# Mutating a nanobody against a Clostridium DUF4280 domain-containing protein

Target sequence: MAMTYVVDGAKIKCSKAIGESTLKKSDEWNLELHDKKMLTVADNKPDENVVPFKMCTSSKNPKVKESGNNQAPCKPVILKKWAKGKTDVYLKGELALNSECILSCMYGGIIKIIDDGQSE

Starting nanobody: EVQLVESGGGLVEAGGSLRLSCVASGLTSSNVLMAWFRQVPGQEREFVSHIHWRSGDTYYADSVKGRFTISRDNAKNAMYLQMNELKPDDTAVYYCAAFEFTSSRSGRGRVQTFWGQGTQVTVSS

Backbone model:
């Protein structure tokens, strides 16, 4: 219910993907909650921040169309920062990522945060 | 209760310098970003610079990098913004802000935001 801030290890789900994935931040970063690196809306890079999902099912993904079973490995195409959930909290010039933020994939998937990573 | 008090604003000719001060009281943690923002009427607040109180790490918006320097004095709980080579485009109300990072017993970290009342900087040509 209440908005929370997102840290390294958060869990995500995509509206066009099978399974869950995670967010990560491996670069040097000392802005932390519970000793985990806080993410920003600029942490949107495939592989670097957004671990690909298991399988994509979007008909807008050419590899899905080419498959024999309407799915293909996820290779997200992300052109914009995380949106929504704006606050005044800036981390080195970028808005802090929070649980209300969403990320769009060019293949039509909407990526949402399902666990902020602050568990345990 | 956290209080932030700015001072040092004023009128200065282009090319001149000013030093802004922000004195903080009531902070309960050193895991805090102390920041300067500025705002021109009719526009959104613009991030200028911040310093992470615990580490001393600094960051600057591109528009001020090389001209402005943020610093701190831990003994006085004060943050400073040295503004050199001022341009008319630097004219704005400058705000001190604090983003205090705390953990709660329920396991979720929080960021509390505090703002000063602002100080006017006017750069004439």
């Amino acid at each position: 219910m209440a908005m929370t801030y997102v840290v390294d290890g958060a869990k995500i789900k995509c509206s066009k993907a099978i399974g869950e994935s995670t967010l990560k931040k491996s670069d040097e970063w000392n802005l932390e909650l519970h000793d985990k690196k806080m993410l920003t809306v600029a942490d949107n890079k495939p592989d670097e921040n957004v671990v690909p999902f298991k399988m994509c099912t979007s008909s807008k993904n050419p590899k899905v169309k080419e498959s024999g079973n309407n799915q293909a490995p996820c290779k997200p195409v992300i052109l914009k920062k995380w949106a929504k959930g704006k606050t005044d909290v800036y981390l080195k010039g970028e808005l802090a990522l929070n649980s209300e933020c969403i990320l769009s994939c060019m293949y039509g998937g909407i990526i949402k945060i399902i666990d902020d990573g602050q568990s345990e | 209760e956290v209080q932030l008090v700015e001072s040092g604003g004023g009128l200065v000719e282009a090319g001149g310098s000013l030093r802004l001060s922000c004195v903080a009281s009531g902070l309960t943690s050193s895991n805090v970003l102390m920041a300067w923002f500025r705002q021109v009427p009719g526009q959104e607040r613009e991030f200028v610079s911040h310093i992470h109180w615990r580490s001393g790490d600094t960051y600057y918006a591109d528009s001020v990098k090389g001209r402005f320097t943020i610093s701190r004095d831990n003994a006085k709980n004060a943050m400073y913004l040295q503004m050199n080579e001022l341009k008319p485009d630097d004219t704005a109300v400058y705000y001190c802000a604090a983003f205090e990072f705390t953990s709660s017993r329920s396991g979720r970290g929080r960021v509390q935001t505090f703002w000063g009342q602002g100080t006017q900087v006017t750069v004439s040509s």

The site consists of target loops, including a hydrophobic patch (L31, M38, V89, Y90, L91), H34 and the acidic D88 and D116. All three nanobody CDRs and several framework residues touch it.

Structures and binding outcomes here are predictions from modeling, not measurements. Numbering is sequential along each chain, and residues belong to the binder unless marked as the target's. Each round mutates the parent sequence, the best design so far.

## Round 1

L33E+G107D+V111H alters three contact points. L33 rests against target L31 and L91, the G107 backbone hydrogen-bonds to target H34, and V111 touches target Y5 and V89.

In this binder, the mutations sharply reduce predicted binding and are dropped. No reliable bound arrangement emerges, possibly because polar side chains suit the hydrophobic contacts poorly.

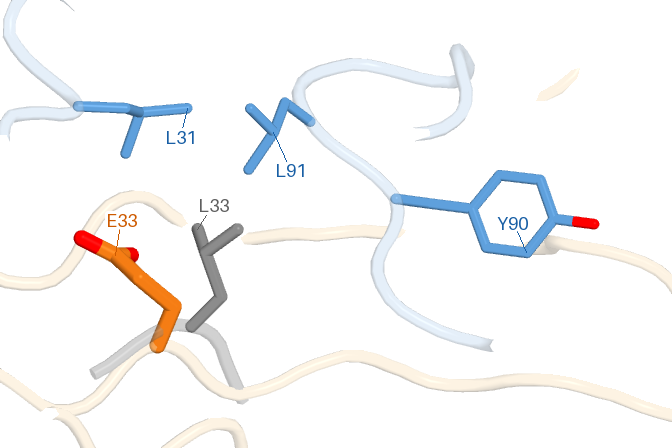
L33E overlaid on the parent's pose near target L31, Y90 and L91, with the old side chain gray, the new one orange and target residues blue. The close-ups each come from a single predicted structure, whose polar contacts are dashed; the description keeps to bonds found in a majority of the models.

## Round 2

In H52F+G107S, the outgoing histidine lies against target L31, and the glycine backbone bonds to target H34.

Compared with the parent sequence, the pair is predicted to reduce affinity and is discarded. F52 still meets target L31, but S107 only grazes target H34, and hydrogen bonds from N31 and S55 disappear. The lost polar contacts may explain the decline.

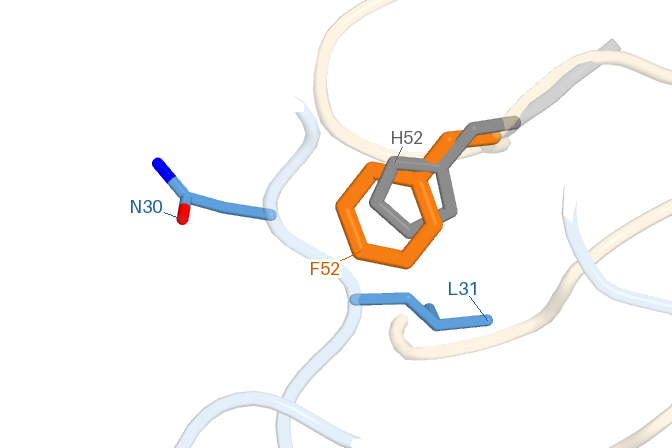
H52F with target N30 and L31.

## Round 3

N31R+L33M+G109H spans CDR1 and CDR3. N31 bonds to the target E32 backbone, L33 touches target L31 and L91, and the G109 backbone bonds to target H34 and Q118.

The expected effect on affinity is strongly detrimental, so the parent stays. The variant has no dependable pose, leaving no contacts to explain the result.

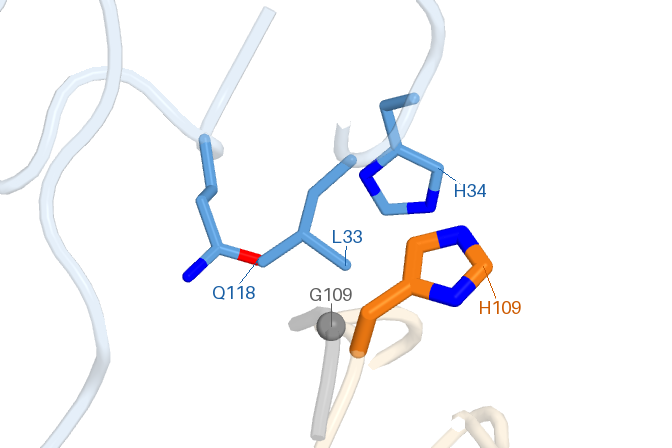
G109H with target L33, H34 and Q118.

## Round 4

Y59F+T102I changes a tyrosine lying against target K92 and G93 and a threonine that brushes target L33.

The pair boosts predicted binding and joins the parent sequence. Both new residues keep the old contacts, while binder L33 loses target L91. The contacts do not explain the gain, though both mutations remove a hydroxyl, which could make shedding water easier.

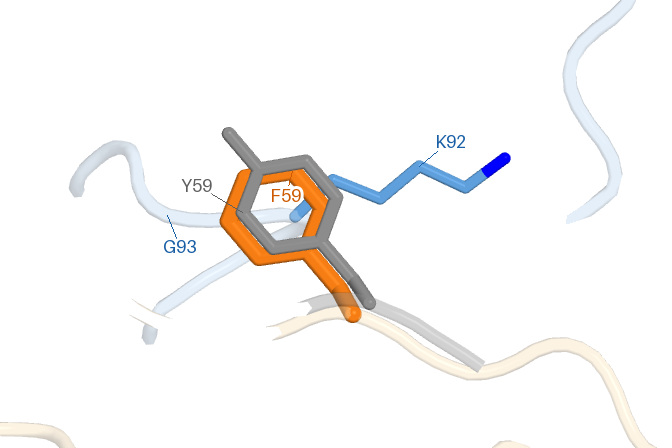
Y59F with target K92 and G93.

## Round 5

Before N31I+F99Y, N31 bonds to the target E32 backbone, and F99 sits against target D88 and V89.

Relative to the parent sequence, these mutations are predicted to enhance affinity, and both carry forward. Y99 hydrogen-bonds to the backbones of target D88 and Y90 and touches target V89 and Y90. I31 has no stable contact, and H50 and D57 lose hydrogen bonds. The tyrosine hydroxyl plausibly anchors the ring, but its contribution is not isolated.

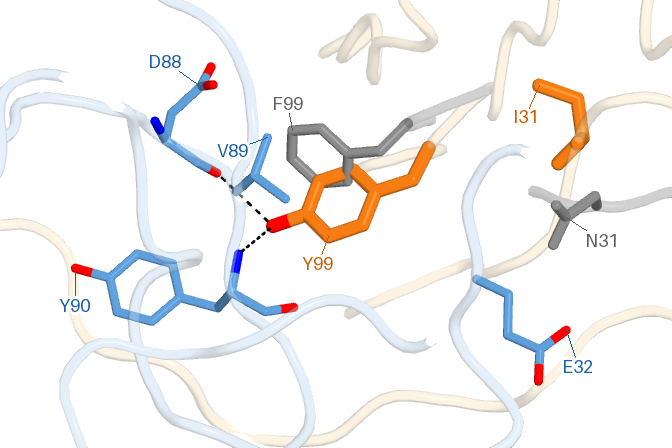
F99Y and N31I with target E32, D88, V89 and Y90.

## Round 6

L33M+S103L+T113K comes next. In the current parent, L33 touches target L31, S103 bonds to the target H34 backbone, and T113 bonds to target D88.

The predicted effect on affinity is severely detrimental, and the set is dropped. No trustworthy pose results. Replacing two small hydrogen-bonding side chains with larger ones may contribute.

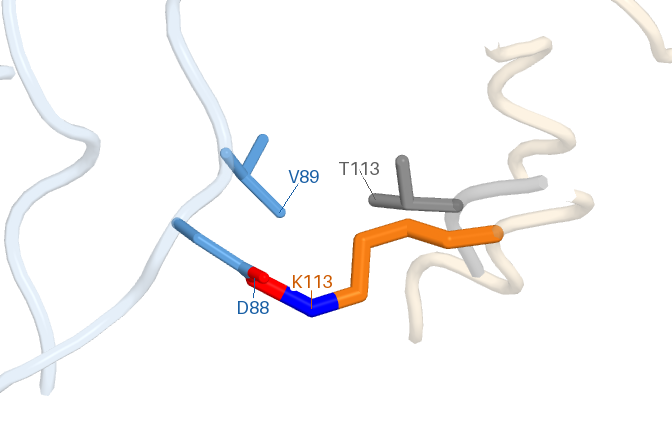
T113K with target D88 and V89.

## Round 7

F101V+S103N replaces a ring touching target L31, L33 and M38, and the serine bonded to target H34.

In this binder, the pair reduces computed binding and is not kept. N103 preserves the bond, but V101 no longer reaches target M38, suggesting that valine underfills the hydrophobic patch.

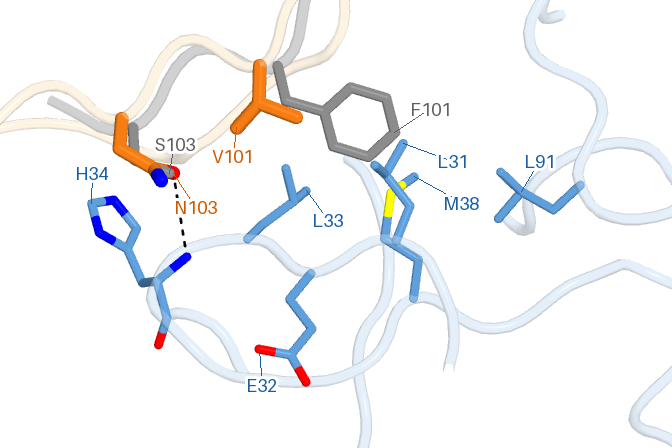
F101V and S103N with target L31, E32, L33, H34, M38 and L91.

## Round 8

Y99L+S103D changes two side chains that bond to target backbone: Y99 at target D88 and Y90, and S103 at target H34.

Against the parent sequence, the pair is predicted to reduce affinity greatly and is rejected. Its placement is uncertain. Leucine cannot supply tyrosine's hydrogen bonds, and burying an aspartate could add a further cost.

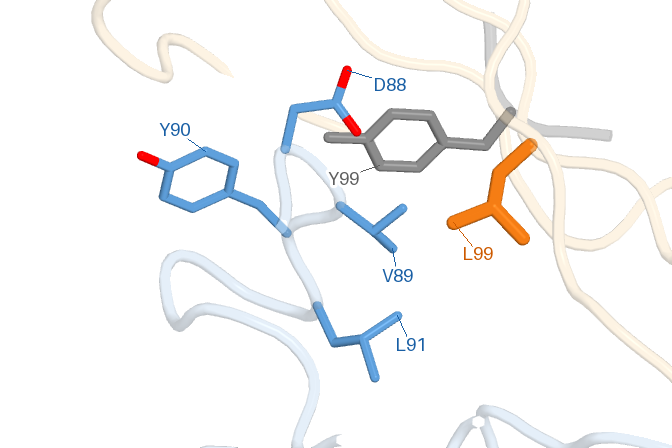
Y99L with target D88, V89, Y90 and L91.

## Round 9

R108G+T113E involves both target aspartates. R108 forms a salt bridge with target D116 and touches target T4 and Q118, while T113 bonds to target D88.

The expected effect on affinity is highly detrimental, and the parent stands. No convincing complex forms in the model. Losing the salt bridge and placing a negative charge near target D88 are both plausible causes.

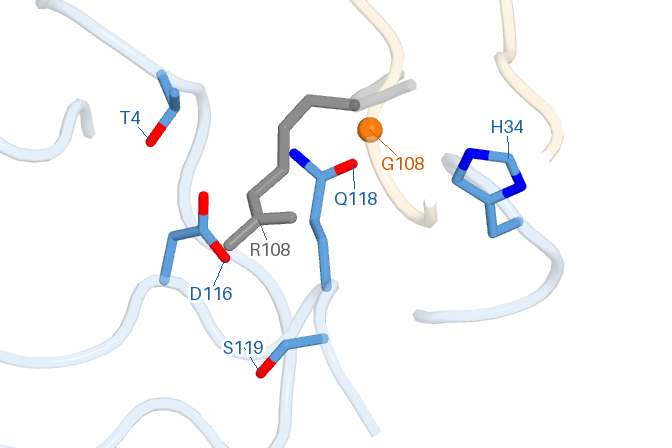
R108G overlaid on the parent's pose, with target T4, H34, D116, Q118 and S119.

## Round 10

L33Y+R108V swaps the leucine on target L31 and the arginine paired with target D116.

These mutations greatly weaken predicted binding and are discarded. Y33 still touches target L31, but V108 reaches only target T4, and R110 leaves target Y5. The missing length and charge at 108 probably matter, although Y33 may share the blame.

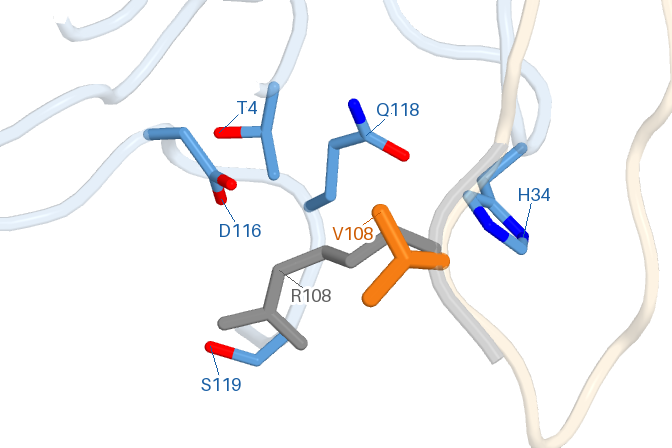
R108V with target T4, H34, D116, Q118 and S119.

## Round 11

S103L+S104R+G109R surrounds target H34. S103 bonds to its backbone, S104 skims it, and the G109 backbone bonds to it and to target Q118.

Compared with the parent sequence, the trio is predicted to lower affinity steeply and is dropped. L103 keeps touching target H34, R104 has no lasting partner, and R109 contacts target L33, H34, K36 and Q118. However, G107 loses its bond to target H34, and R108 its packing against target D116. Added bulk may displace the neighboring loop.

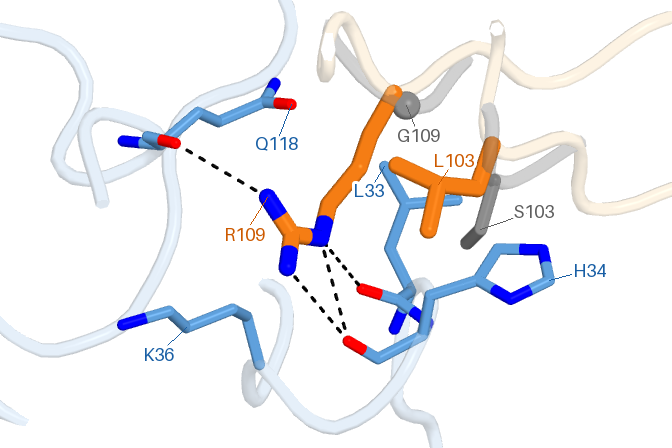
G109R and S103L with target L33, H34, K36 and Q118.

## Round 12

G109Y+R110V changes the glycine bonded to target H34 and Q118, and an arginine resting on target Y5.

The modeled effect on affinity is detrimental, so neither is kept. Y109 bonds to the same partners and V110 retains target Y5, but G107 again loses target H34 and F101 loses target L31. This also suggests that a large residue at 109 disturbs its neighbors.

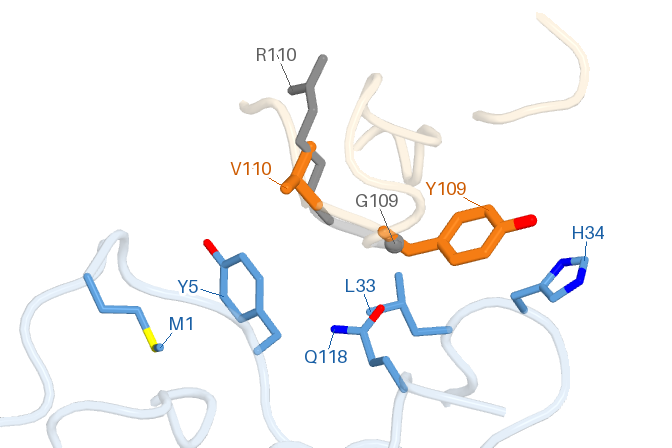
G109Y and R110V with target M1, Y5, L33, H34 and Q118.

## Round 13

V32Y+F59Y enlarges a valine that just reaches target L31 and restores the hydroxyl on the ring beside target K92 and G93.

In this binder, the pair reduces predicted binding and is set aside. Y32 contacts target L31 and bonds to the target E32 backbone, but Y59 loses target G93 and T113 loses target D88. Those losses may outweigh the gains.

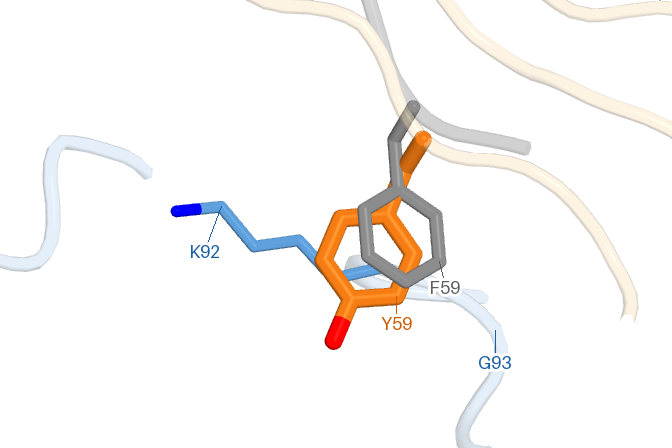
F59Y with target K92 and G93.

## Round 14

In F59Y+R108H, the old phenylalanine covers target K92 and G93, and the arginine pairs with target D116.

Relative to the parent sequence, affinity is predicted to fall, so the parent stays. Y59 adds a bond to the target K92 backbone, while H108 hydrogen-bonds to target D116 without a salt bridge. A mostly neutral histidine is probably a weaker partner for aspartate, though Y59 may also cost something.

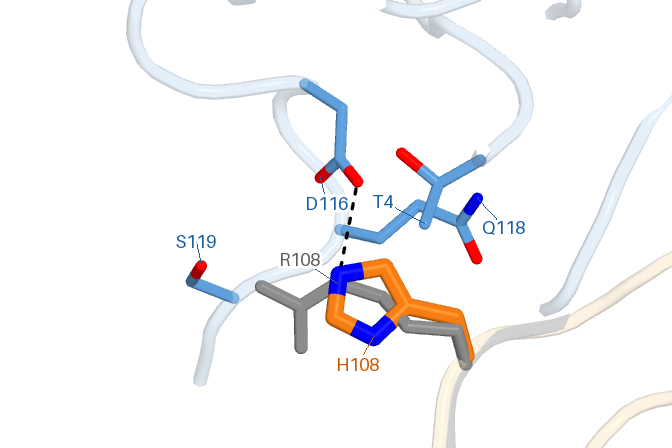
R108H with target T4, D116, Q118 and S119.

## Round 15

R54K+S55T+G107T changes two CDR2 residues lacking stable target contacts and the glycine whose backbone bonds to target H34.

The expected effect on affinity is beneficial, and all three enter the parent sequence. K54 stays free, T55 brushes target N30, and T107 keeps the backbone bond. The contacts offer no clear explanation, though branched threonines might steady the loops.

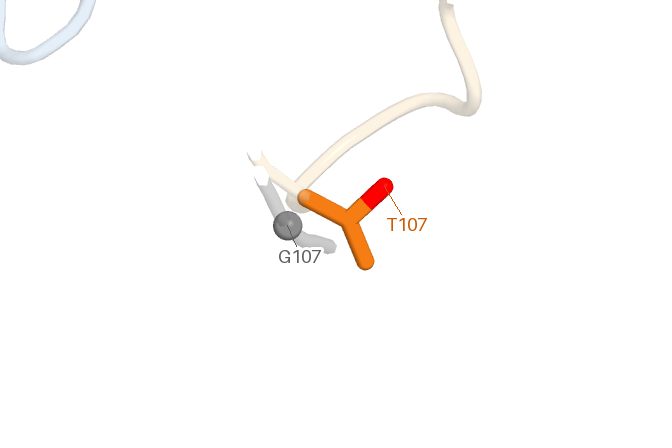
G107T, with no target residue near enough to draw.

## Round 16

H52Y+T113Y replaces two hydrogen-bonding residues: H52 now bonds to target N30, and T113 to target D88.

The pair sharply reduces modeled binding and is rejected. Both bonds vanish as Y52 settles against target L31 and K92, and Y113 against target V89. Y99 also loses its bond to target Y90. Larger rings seem poor substitutes for these polar contacts.

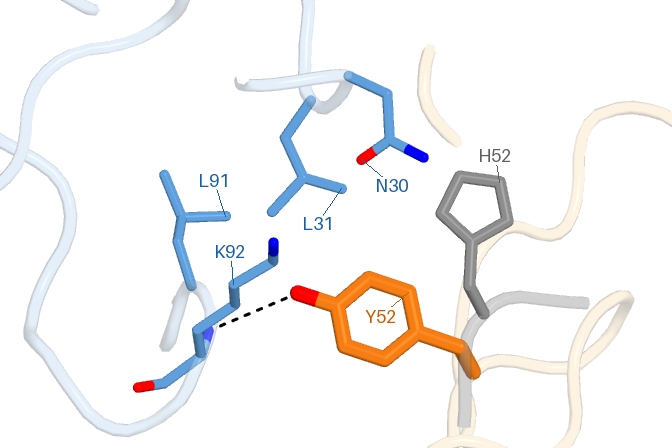
H52Y with target N30, L31, L91 and K92.

## Round 17

I102V+R108L changes an isoleucine grazing target L33 and the arginine on target T4, D116 and Q118.

Compared with the parent sequence, the pair is predicted to reduce affinity and is dropped. V102 still grazes target L33. L108 keeps target T4 and Q118 but loses target D116, suggesting that packing cannot replace the charge pair.

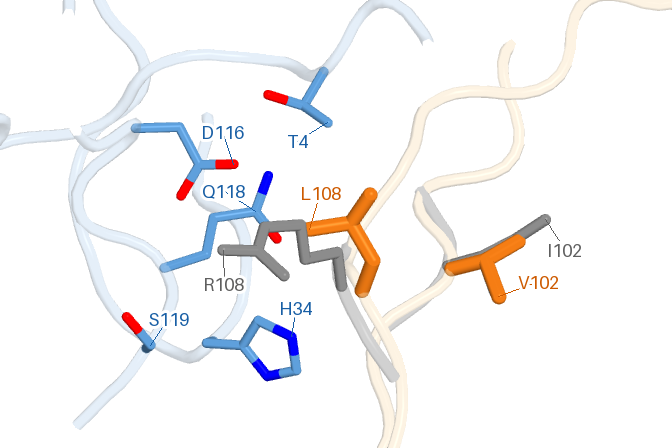
R108L and I102V with target T4, H34, D116, Q118 and S119.

## The best design

The round 15 design, carrying N31I+R54K+S55T+Y59F+F99Y+T102I+G107T, is the best overall. It has a confidently modeled interface and is predicted to bind far better than the start.

Final sequence: EVQLVESGGGLVEAGGSLRLSCVASGLTSSIVLMAWFRQVPGQEREFVSHIHWKTGDTFYADSVKGRFTISRDNAKNAMYLQMNELKPDDTAVYYCAAYEFISSRSTRGRVQTFWGQGTQVTVSS

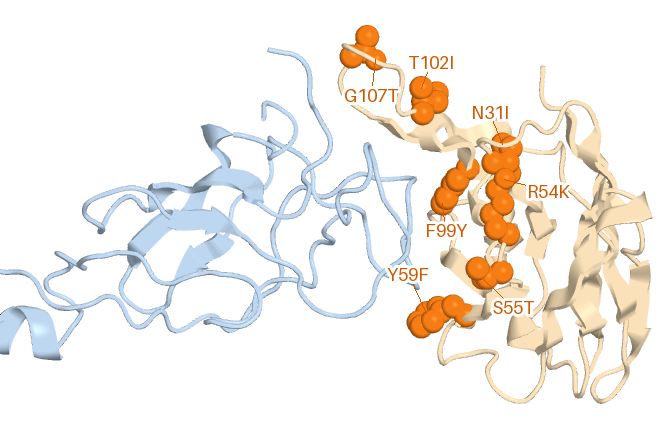
The final complex, with the target pale blue, the binder pale orange and side chains that differ from the start as orange spheres.

## What this target wants

Mutations always come in groups here, so preferences at single positions are inferences. The predictions favor an interface carried by CDR3: a long, positive R108 for target D116, a tyrosine at 99 to bond to the target D88 and Y90 backbones, and a large hydrophobic F101 over target L31, L33 and M38. Small polar S103 and T113 suit target H34 and D88, respectively. The T107 and G109 backbones hold target H34, while nonpolar V111 meets target Y5, M38 and V89.

Outside CDR3, the predictions favor leucine at 33 against target L31, histidine at 52 beside target N30, and phenylalanine at 59 over target K92 and G93. Framework F37 and F47 cover target Y90.

They disfavor removing the charge at 108, shrinking the rings at 99 or 101, and adding bulk at 52, 109 or 113, even when the larger residue makes new contacts of its own.